User: The target is the bacterial ribosome assembly RNA-binding protein YhbY.

Target sequence: MKSDQKKLLRAQAHALKPVVITGQAGLSEAVLNEINLALEHHELIKVRLNAADREARKEMSDRICTELKAELVQTLGHIAVIYRLNPEKH

Starting antibody Fv, numbered sequentially along each chain: VH: EVQLVQSGAEVKKPGSSVKVSCKASGGTFSDLIFSWVRQAPGQGLEWMGVIYVYSGKPNYAQKFQGRVTITADESTSTAYMELSSLRSEDTAVYYCARKEEDDDGPPYWGQGTLVTVSS VL: NFMLTQPHSVSESPGKTVTISCTRSSGSIGDFYIQWYQQRPGSAPTTVIYEADYRASGVPDRFSGSIDSSSNSASLTISGLKTEDEADYYCQSDDHPDFIEVFGGGTKLTVL

Folding the sequences together gives this model.
Amino acid sequence: MKSDQKKLLRAQAHALKPVVITGQAGLSEAVLNEINLALEHHELIKVRLNAADREARKEMSDRICTELKAELVQTLGHIAVIYRLNPEKH
Amino acid sequence: EVQLVQSGAEVKKPGSSVKVSCKASGGTFSDLIFSWVRQAPGQGLEWMGVIYVYSGKPNYAQKFQGRVTITADESTSTAYMELSSLRSEDTAVYYCARKEEDDDGPPYWGQGTLVTVSS
Amino acid sequence: NFMLTQPHSVSESPGKTVTISCTRSSGSIGDFYIQWYQQRPGSAPTTVIYEADYRASGVPDRFSGSIDSSSNSASLTISGLKTEDEADYYCQSDDHPDFIEVFGGGTKLTVL
Repeated sequence: MKSDQKKLLRAQAHALKPVVITGQAGLSEAVLNEINLALEHHELIKVRLNAADREARKEMSDRICTELKAELVQTLGHIAVIYRLNPEKH
Repeated sequence: EVQLVQSGAEVKKPGSSVKVSCKASGGTFSDLIFSWVRQAPGQGLEWMGVIYVYSGKPNYAQKFQGRVTITADESTSTAYMELSSLRSEDTAVYYCARKEEDDDGPPYWGQGTLVTVSS
Repeated sequence: NFMLTQPHSVSESPGKTVTISCTRSSGSIGDFYIQWYQQRPGSAPTTVIYEADYRASGVPDRFSGSIDSSSNSASLTISGLKTEDEADYYCQSDDHPDFIEVFGGGTKLTVL
């Protein structure tokens, strides 16, 4: 994603609350579906990633973005900000 | 190299204001998150507030709401904390600390700025 | 809003092991970012542990951090205690969605 678009999305996401929180089971198919639906509805969301360590958390965010064809906007601690355009909303 | 350099010590009278600067080097300034923390003599660390540079939006501890203003200036890579209506209880060392978005690395601390409020 | 509670002081002999606790009053401590800071007299704080159990650059491996979900606490453990470890130690947690940071009250470590 372009640097200017990333800056705009970060500013828009700043006050958002996490809409999905991964559980101790991690990134299940049910959790992925929940994230997918949130992206279709909101396009720009925060997800709280609970993982055993920093590396597992990065793998979660990478998997979410790859499988759902979403883009990572920023990370802040255990929060990932992700974006996916839904053309049908425009 | 990551560095935070704060402005020098200040002596202030009650009722006045102080503005402490925190100049950052290293990293991309717009990715930085600045916290301001003070420590009165013999006391612990007390959080005052935070600013996210990319949004320009600060958030303040309730105790300081209405007296503190935290800002960031991208052109000089400097964060500021201004405290108004100073009282003797505001005598403390004022610290800035920074983190970087997308980097879960350790916070880095400035050297501290002694502000003395005396009549 | 939440609080972080630390013991006021701990002491132990050189060569021994000490553990400093930091208990979070609400919310699961493992869901949040936890740091440990060291402050020697007359000096600014420095980060020794970040994200609960990662050592900052240059920190000896005798410093370690951990989380205990059952007591909802974080711990800083210093093994092979040295006189130079005598300092004040603070835990800190934040909640990025709410833009709030909280410090523990601090623990004075004395090495006897």

All structures and outcomes here are computed predictions, not measurements.

Should light-chain Tyr54→Asn + Phe99→Thr be considered a downgrade from the parent sequence?

Expert: Yes, a predicted downgrade. In the parent, Tyr54 rests against target Arg54 and Phe99 against target His14. The mutant cannot be placed reliably, and losing either ring could be responsible.

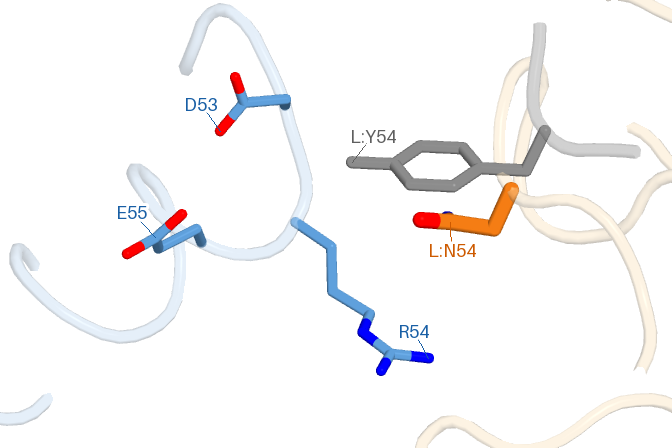
Light-chain Tyr54→Asn near target Arg54, with the old side chain gray, the new one orange and target residues blue. The close-ups each come from a single predicted structure, whose polar contacts are dashed; the description keeps to bonds found in a majority of the models.

User: Briefly: heavy-chain Tyr54→Gln and binding?

Expert: It is predicted to impair it. This tyrosine lies against target Arg10, Ala11 and His14, and hydrogen-bonds to that histidine. No dependable pose emerges with glutamine, which probably cannot cover the helix as a ring does.

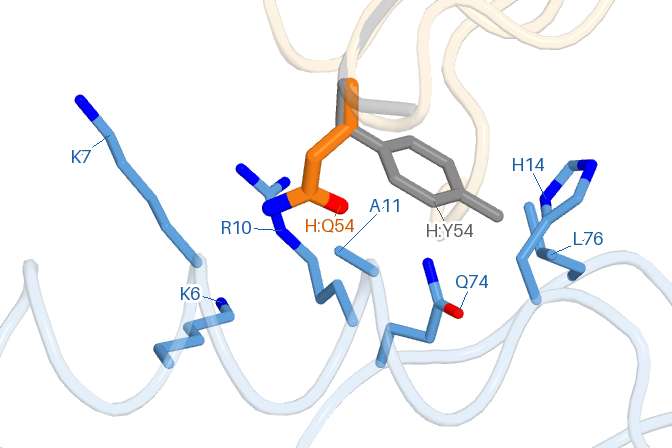
Heavy-chain Tyr54→Gln, overlaid on the parent's pose, near target Arg10, Ala11 and His14.

User: Tell me what heavy-chain Asp102→Thr does to affinity.

Expert: It lowers predicted affinity. Asp102 forms a salt bridge with target Lys6 and hydrogen-bonds to target Thr75, partly backbone to backbone. The mutant's placement is uncertain, but a neutral, branched residue may disturb both interactions.

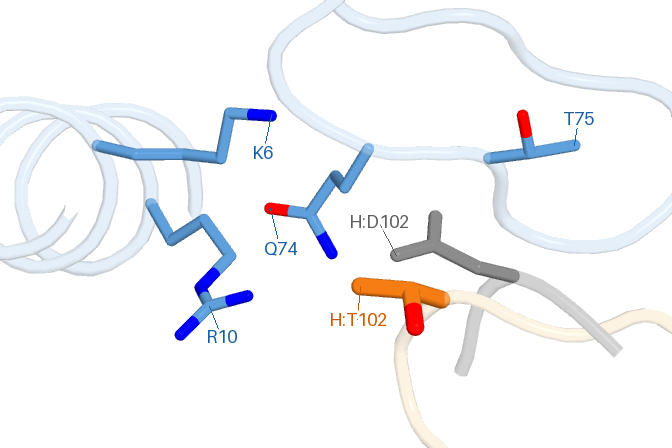
Heavy-chain Asp102→Thr near target Lys6, Gln74 and Thr75.

User: Is binding lower or higher after heavy-chain Asp103→Glu + light-chain Glu51→Asn?

Expert: Lower, as modelled. Asp103 has no lasting contact in the parent, whereas Glu51 pairs with target Arg57. Losing that charge is a plausible cause, though the changes come together and the new contacts are unresolved.

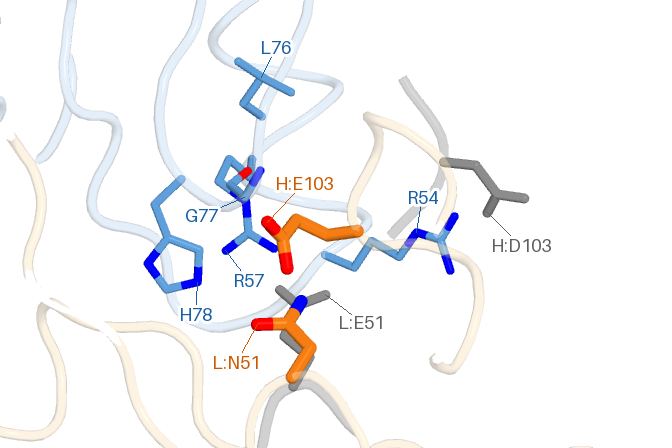
Heavy-chain Asp103→Glu + light-chain Glu51→Asn, overlaid on the parent's pose, near target Arg54 and Arg57.

User: Is light-chain Asp31→Gly a gain or a loss, in your view?

Expert: A loss, by prediction. Asp31 hydrogen-bonds through its backbone to target Arg48 and His78. Glycine keeps those atoms but may loosen the loop; there is no trustworthy pose to confirm this.

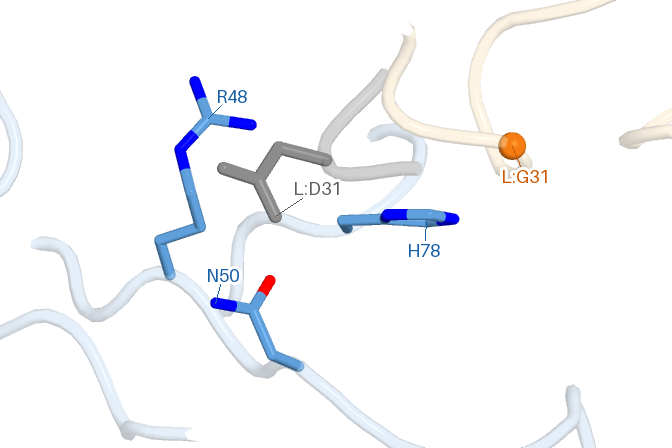
Light-chain Asp31→Gly, overlaid on the parent's pose, near target Arg48 and His78.

User: Does heavy-chain Tyr54→Val make this a weaker binder?

Expert: Yes, it is expected to be weaker, and its position on the target is unclear. Valine is hydrophobic but, like glutamine, lacks the hydroxyl-bearing ring that seems to suit the surface around target Arg10 and His14.

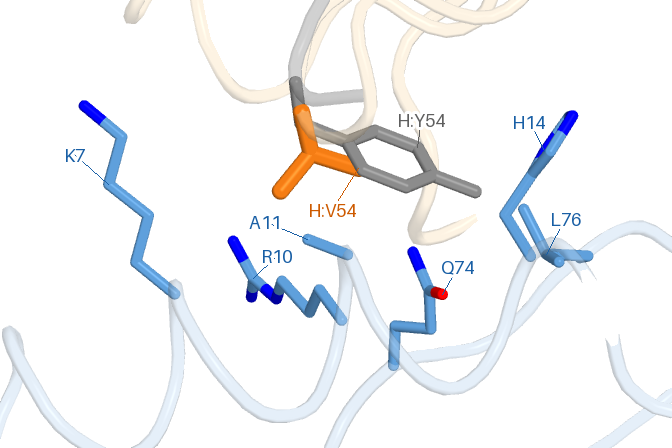
Heavy-chain Tyr54→Val near target Arg10, Ala11 and His14.

User: Should we count light-chain Phe32→Asp as a downgrade?

Expert: No, a large predicted upgrade, and this becomes the parent sequence. Phenylalanine only grazes target Arg48 and His78, while aspartate forms a salt bridge with that arginine, probably a better match for this basic patch. Heavy-chain Asp103 also gains hydrogen bonds to target Arg54 and Gly77, although some heavy-chain packing is lost.

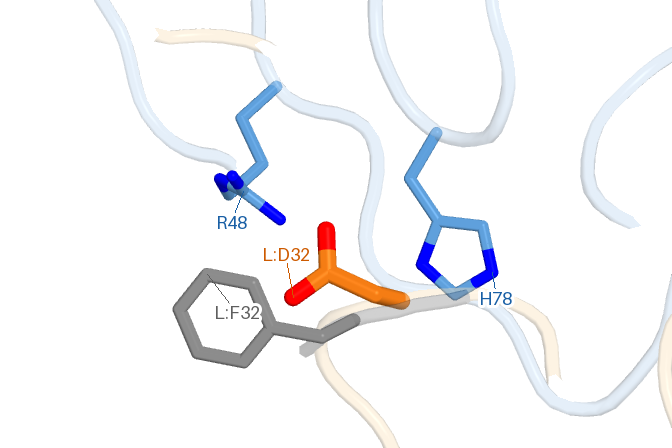
Light-chain Phe32→Asp near target Arg48 and His78.

User: Briefly: heavy-chain Ile33→Lys and binding?

Expert: It impairs predicted binding. Isoleucine brushes target Leu76, and lysine finds no lasting partner. Heavy-chain Asp102 also loses its salt bridge to target Lys6 and its backbone pairing with target Thr75, suggesting an indirect cost.

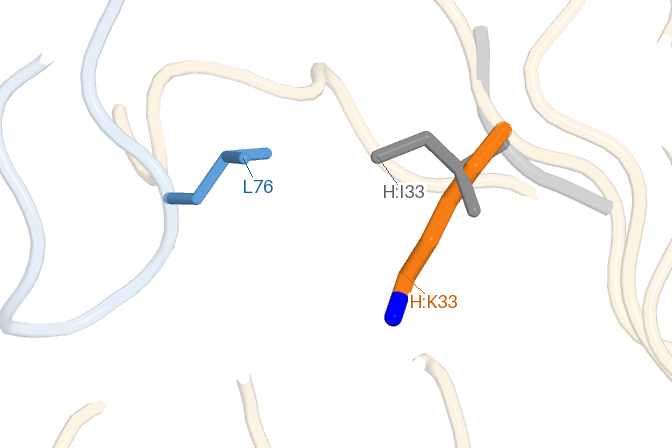
Heavy-chain Ile33→Lys near target Leu76.

User: Tell me what heavy-chain Ser55→His does to affinity.

Expert: It leaves computed affinity about unchanged, so the parent keeps serine. Either residue sits against target His14. New contacts elsewhere with target Arg10 and Ala11 may offset heavy-chain Lys57 losing touch with target His14.

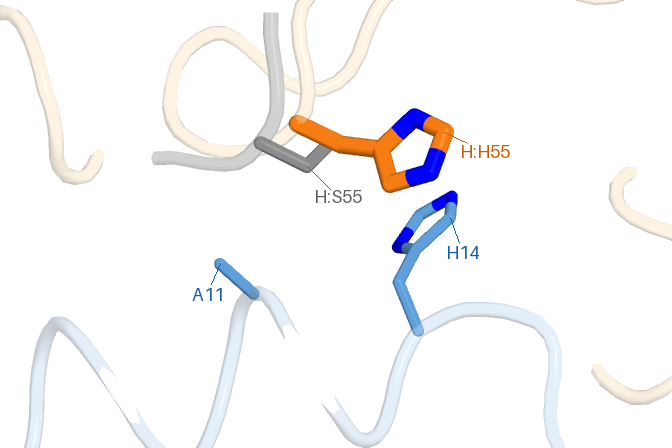
Heavy-chain Ser55→His near target Ala11 and His14.

User: Is binding lower or higher after heavy-chain Tyr54→Met + light-chain Tyr50→Asn?

Expert: Much lower in the prediction, with no reliable placement. Tyr54 leans on target Arg10 and hydrogen-bonds to target His14 and Gln74, while framework Tyr50 only skims target Arg54. The heavy-chain change is the likelier cause, but it is not isolated.

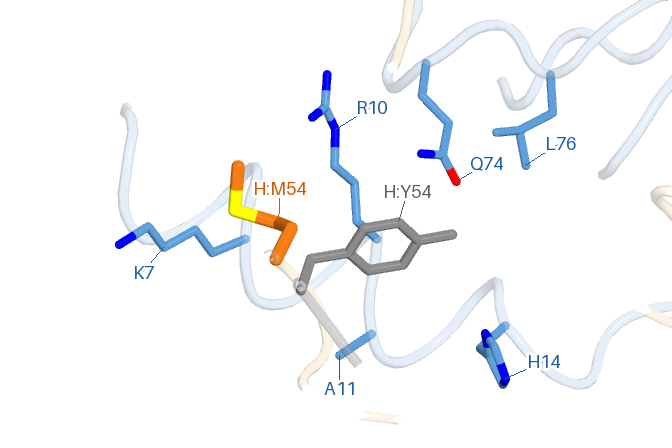
Heavy-chain Tyr54→Met near target Arg10, His14 and Gln74.

User: Would you call heavy-chain Tyr52→Leu a gain or a loss?

Expert: A large predicted loss. Tyr52 nestles against both target His14 and Leu76. The mutant's contacts are uncertain, but leucine presumably lacks the broad, flat face needed to span them.

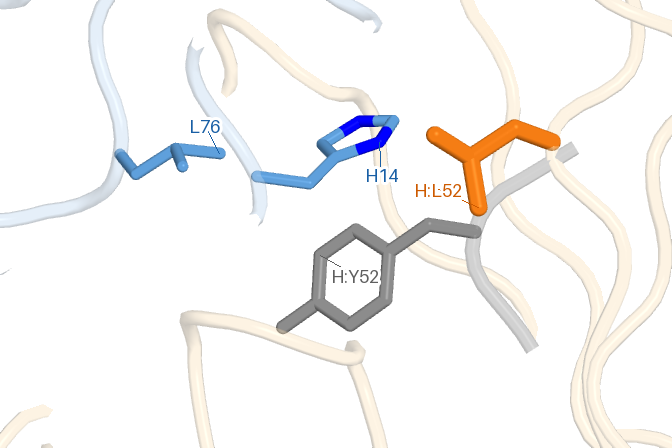
Heavy-chain Tyr52→Leu near target His14 and Leu76.

User: I wonder whether heavy-chain Glu101→Tyr makes the binder weaker.

Expert: Yes, far weaker as modelled. Glu101 makes a salt bridge with target Arg10 and a hydrogen bond with target Gln74. Tyrosine removes the charge and adds bulk, which may explain why no convincing pose emerges.

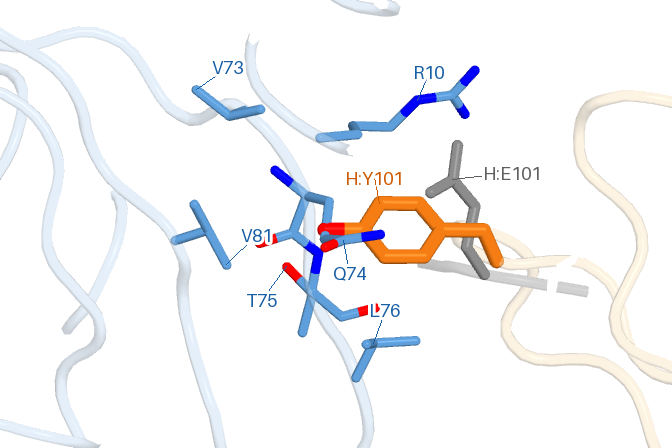
Heavy-chain Glu101→Tyr, overlaid on the parent's pose, near target Arg10 and Gln74.

User: Is heavy-chain Asp103→Leu a downgrade from the parent sequence?

Expert: Yes, a computed downgrade. Asp103 hydrogen-bonds to the backbone of target Gly77 and, through its own backbone, to target Arg54. Leucine keeps only a glancing contact with that arginine, so a polar side chain seems preferable.

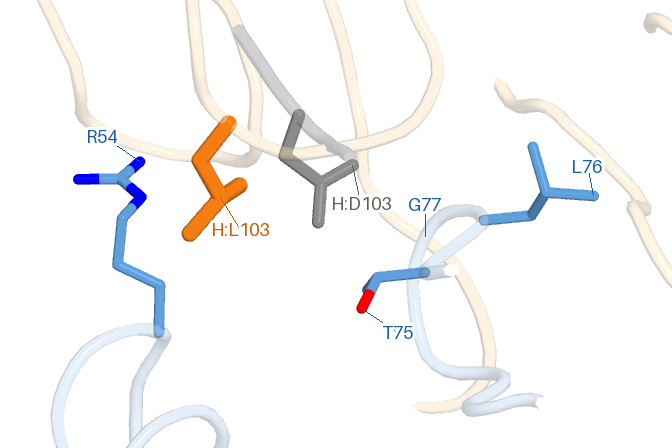
Heavy-chain Asp103→Leu near target Arg54 and Gly77.

User: Briefly: light-chain Tyr33→Asn + Asp53→Lys and binding?

Expert: They greatly improve predicted binding, and both enter the parent sequence. Tyr33 hydrogen-bonds to target Arg57 and covers target Gly77 and His78; the smaller asparagine instead hydrogen-bonds to that histidine. Light-chain Asp53 has no stable partner, whereas lysine forms a salt bridge with the target's own Asp53, plausibly turning repulsion into attraction. Heavy-chain Asp104 also gains a salt bridge to target Arg54. Neither change can be credited alone.

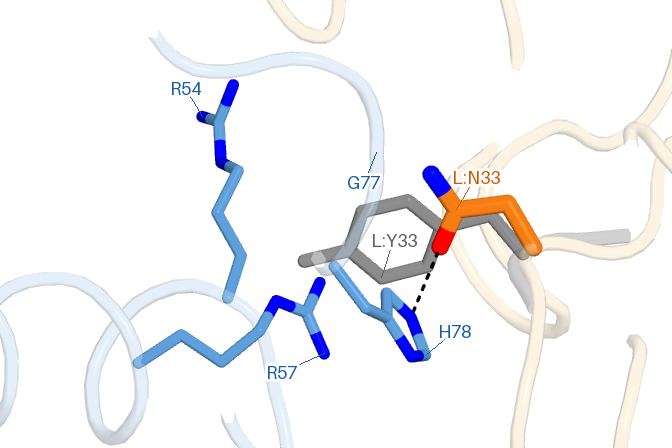
Light-chain Tyr33→Asn near target Arg57, Gly77 and His78.

User: Tell me what light-chain His96→Lys does to affinity.

Expert: It is expected to lower it. Both side chains rest on target Leu76, but light-chain Asp32 loses its salt bridge to target Arg48, and heavy-chain Asp102 a hydrogen bond to target Thr75. The added positive charge may unsettle these pairings.

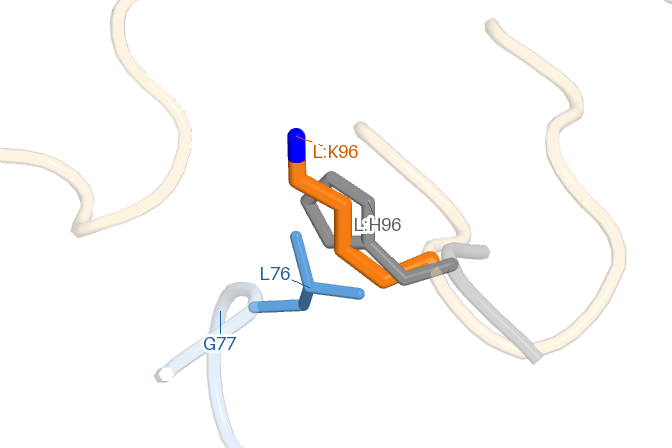
Light-chain His96→Lys near target Leu76 and Gly77.

User: Is binding lower or higher after light-chain Pro97→Val?

Expert: Higher, by prediction, so valine joins the parent sequence. Both residues touch target Pro18 and Ile79 and hydrogen-bond through the backbone to target Lys17. Heavy-chain Asp104 loses its salt bridge to target Arg54, so the contacts do not explain the gain.

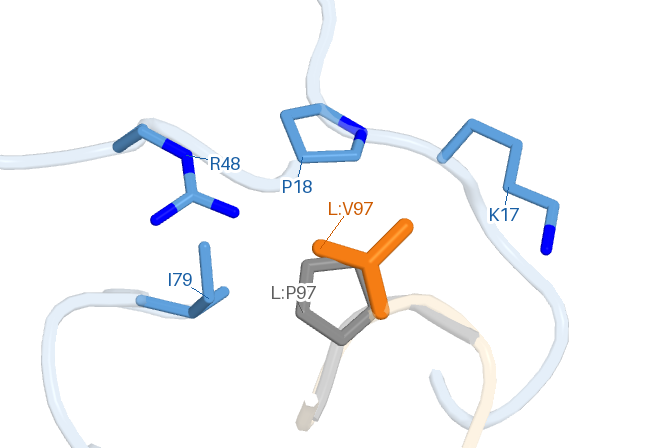
Light-chain Pro97→Val near target Lys17, Pro18 and Ile79.

User: Is heavy-chain Tyr54→Phe + Ser55→Lys a gain or a loss?

Expert: A large computed loss. Phenylalanine lies against target Lys7, Arg10 and Ala11, giving up tyrosine's contacts with target His14, Gln74 and Leu76. Lys55 touches target His14 as serine does, but hydrogen bonds elsewhere to target Thr75 and Lys17 disappear. The missing hydroxyl, the extra charge beside a basic helix, or both could be responsible.

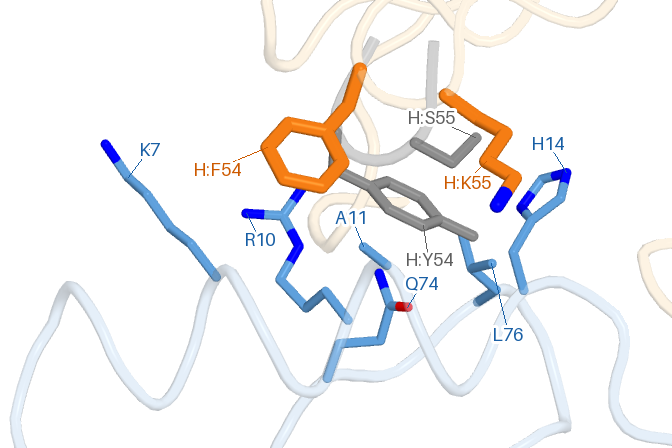
Heavy-chain Tyr54→Phe + Ser55→Lys near target Lys7, Arg10, Ala11 and His14.

User: Which sequence ranks best overall?

Expert: The one carrying light-chain Phe32→Asp + Tyr33→Asn + Asp53→Lys + Pro97→Val, with the heavy chain unchanged. It is predicted to bind far better than the start, with a confidently modelled interface.

Final sequence: VH: EVQLVQSGAEVKKPGSSVKVSCKASGGTFSDLIFSWVRQAPGQGLEWMGVIYVYSGKPNYAQKFQGRVTITADESTSTAYMELSSLRSEDTAVYYCARKEEDDDGPPYWGQGTLVTVSS VL: NFMLTQPHSVSESPGKTVTISCTRSSGSIGDDNIQWYQQRPGSAPTTVIYEAKYRASGVPDRFSGSIDSSSNSASLTISGLKTEDEADYYCQSDDHVDFIEVFGGGTKLTVL

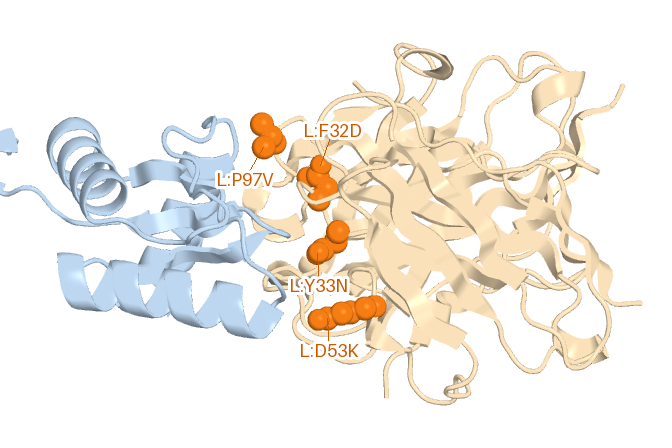
The whole final complex, with the target pale blue, the binder pale orange and side chains that differ from the start as orange spheres.

User: What does this target want from a binder?

Expert: The predictions favor acidic side chains facing its basic ones: heavy-chain Asp31 and Glu101 at target Arg10, and light-chain Asp32, Glu51 and Asp98 at target Arg48, Arg54 and Lys17, respectively. Target Asp53 instead pairs with light-chain Lys53, favored together with a small, polar light-chain Asn33 beside target His78.

They also favor tyrosines at heavy-chain 52 and 54 around target His14 and Leu76, aspartates at heavy-chain 102 and 103 hydrogen-bonding to target Thr75 and Gly77, and valine at light-chain 97 against target Pro18 and Ile79. They disfavor replacing those tyrosines, removing the acids at heavy-chain 101 to 103, putting glycine at light-chain 31, or introducing lysine at heavy-chain 33 or light-chain 96, near the hydrophobic target Leu76.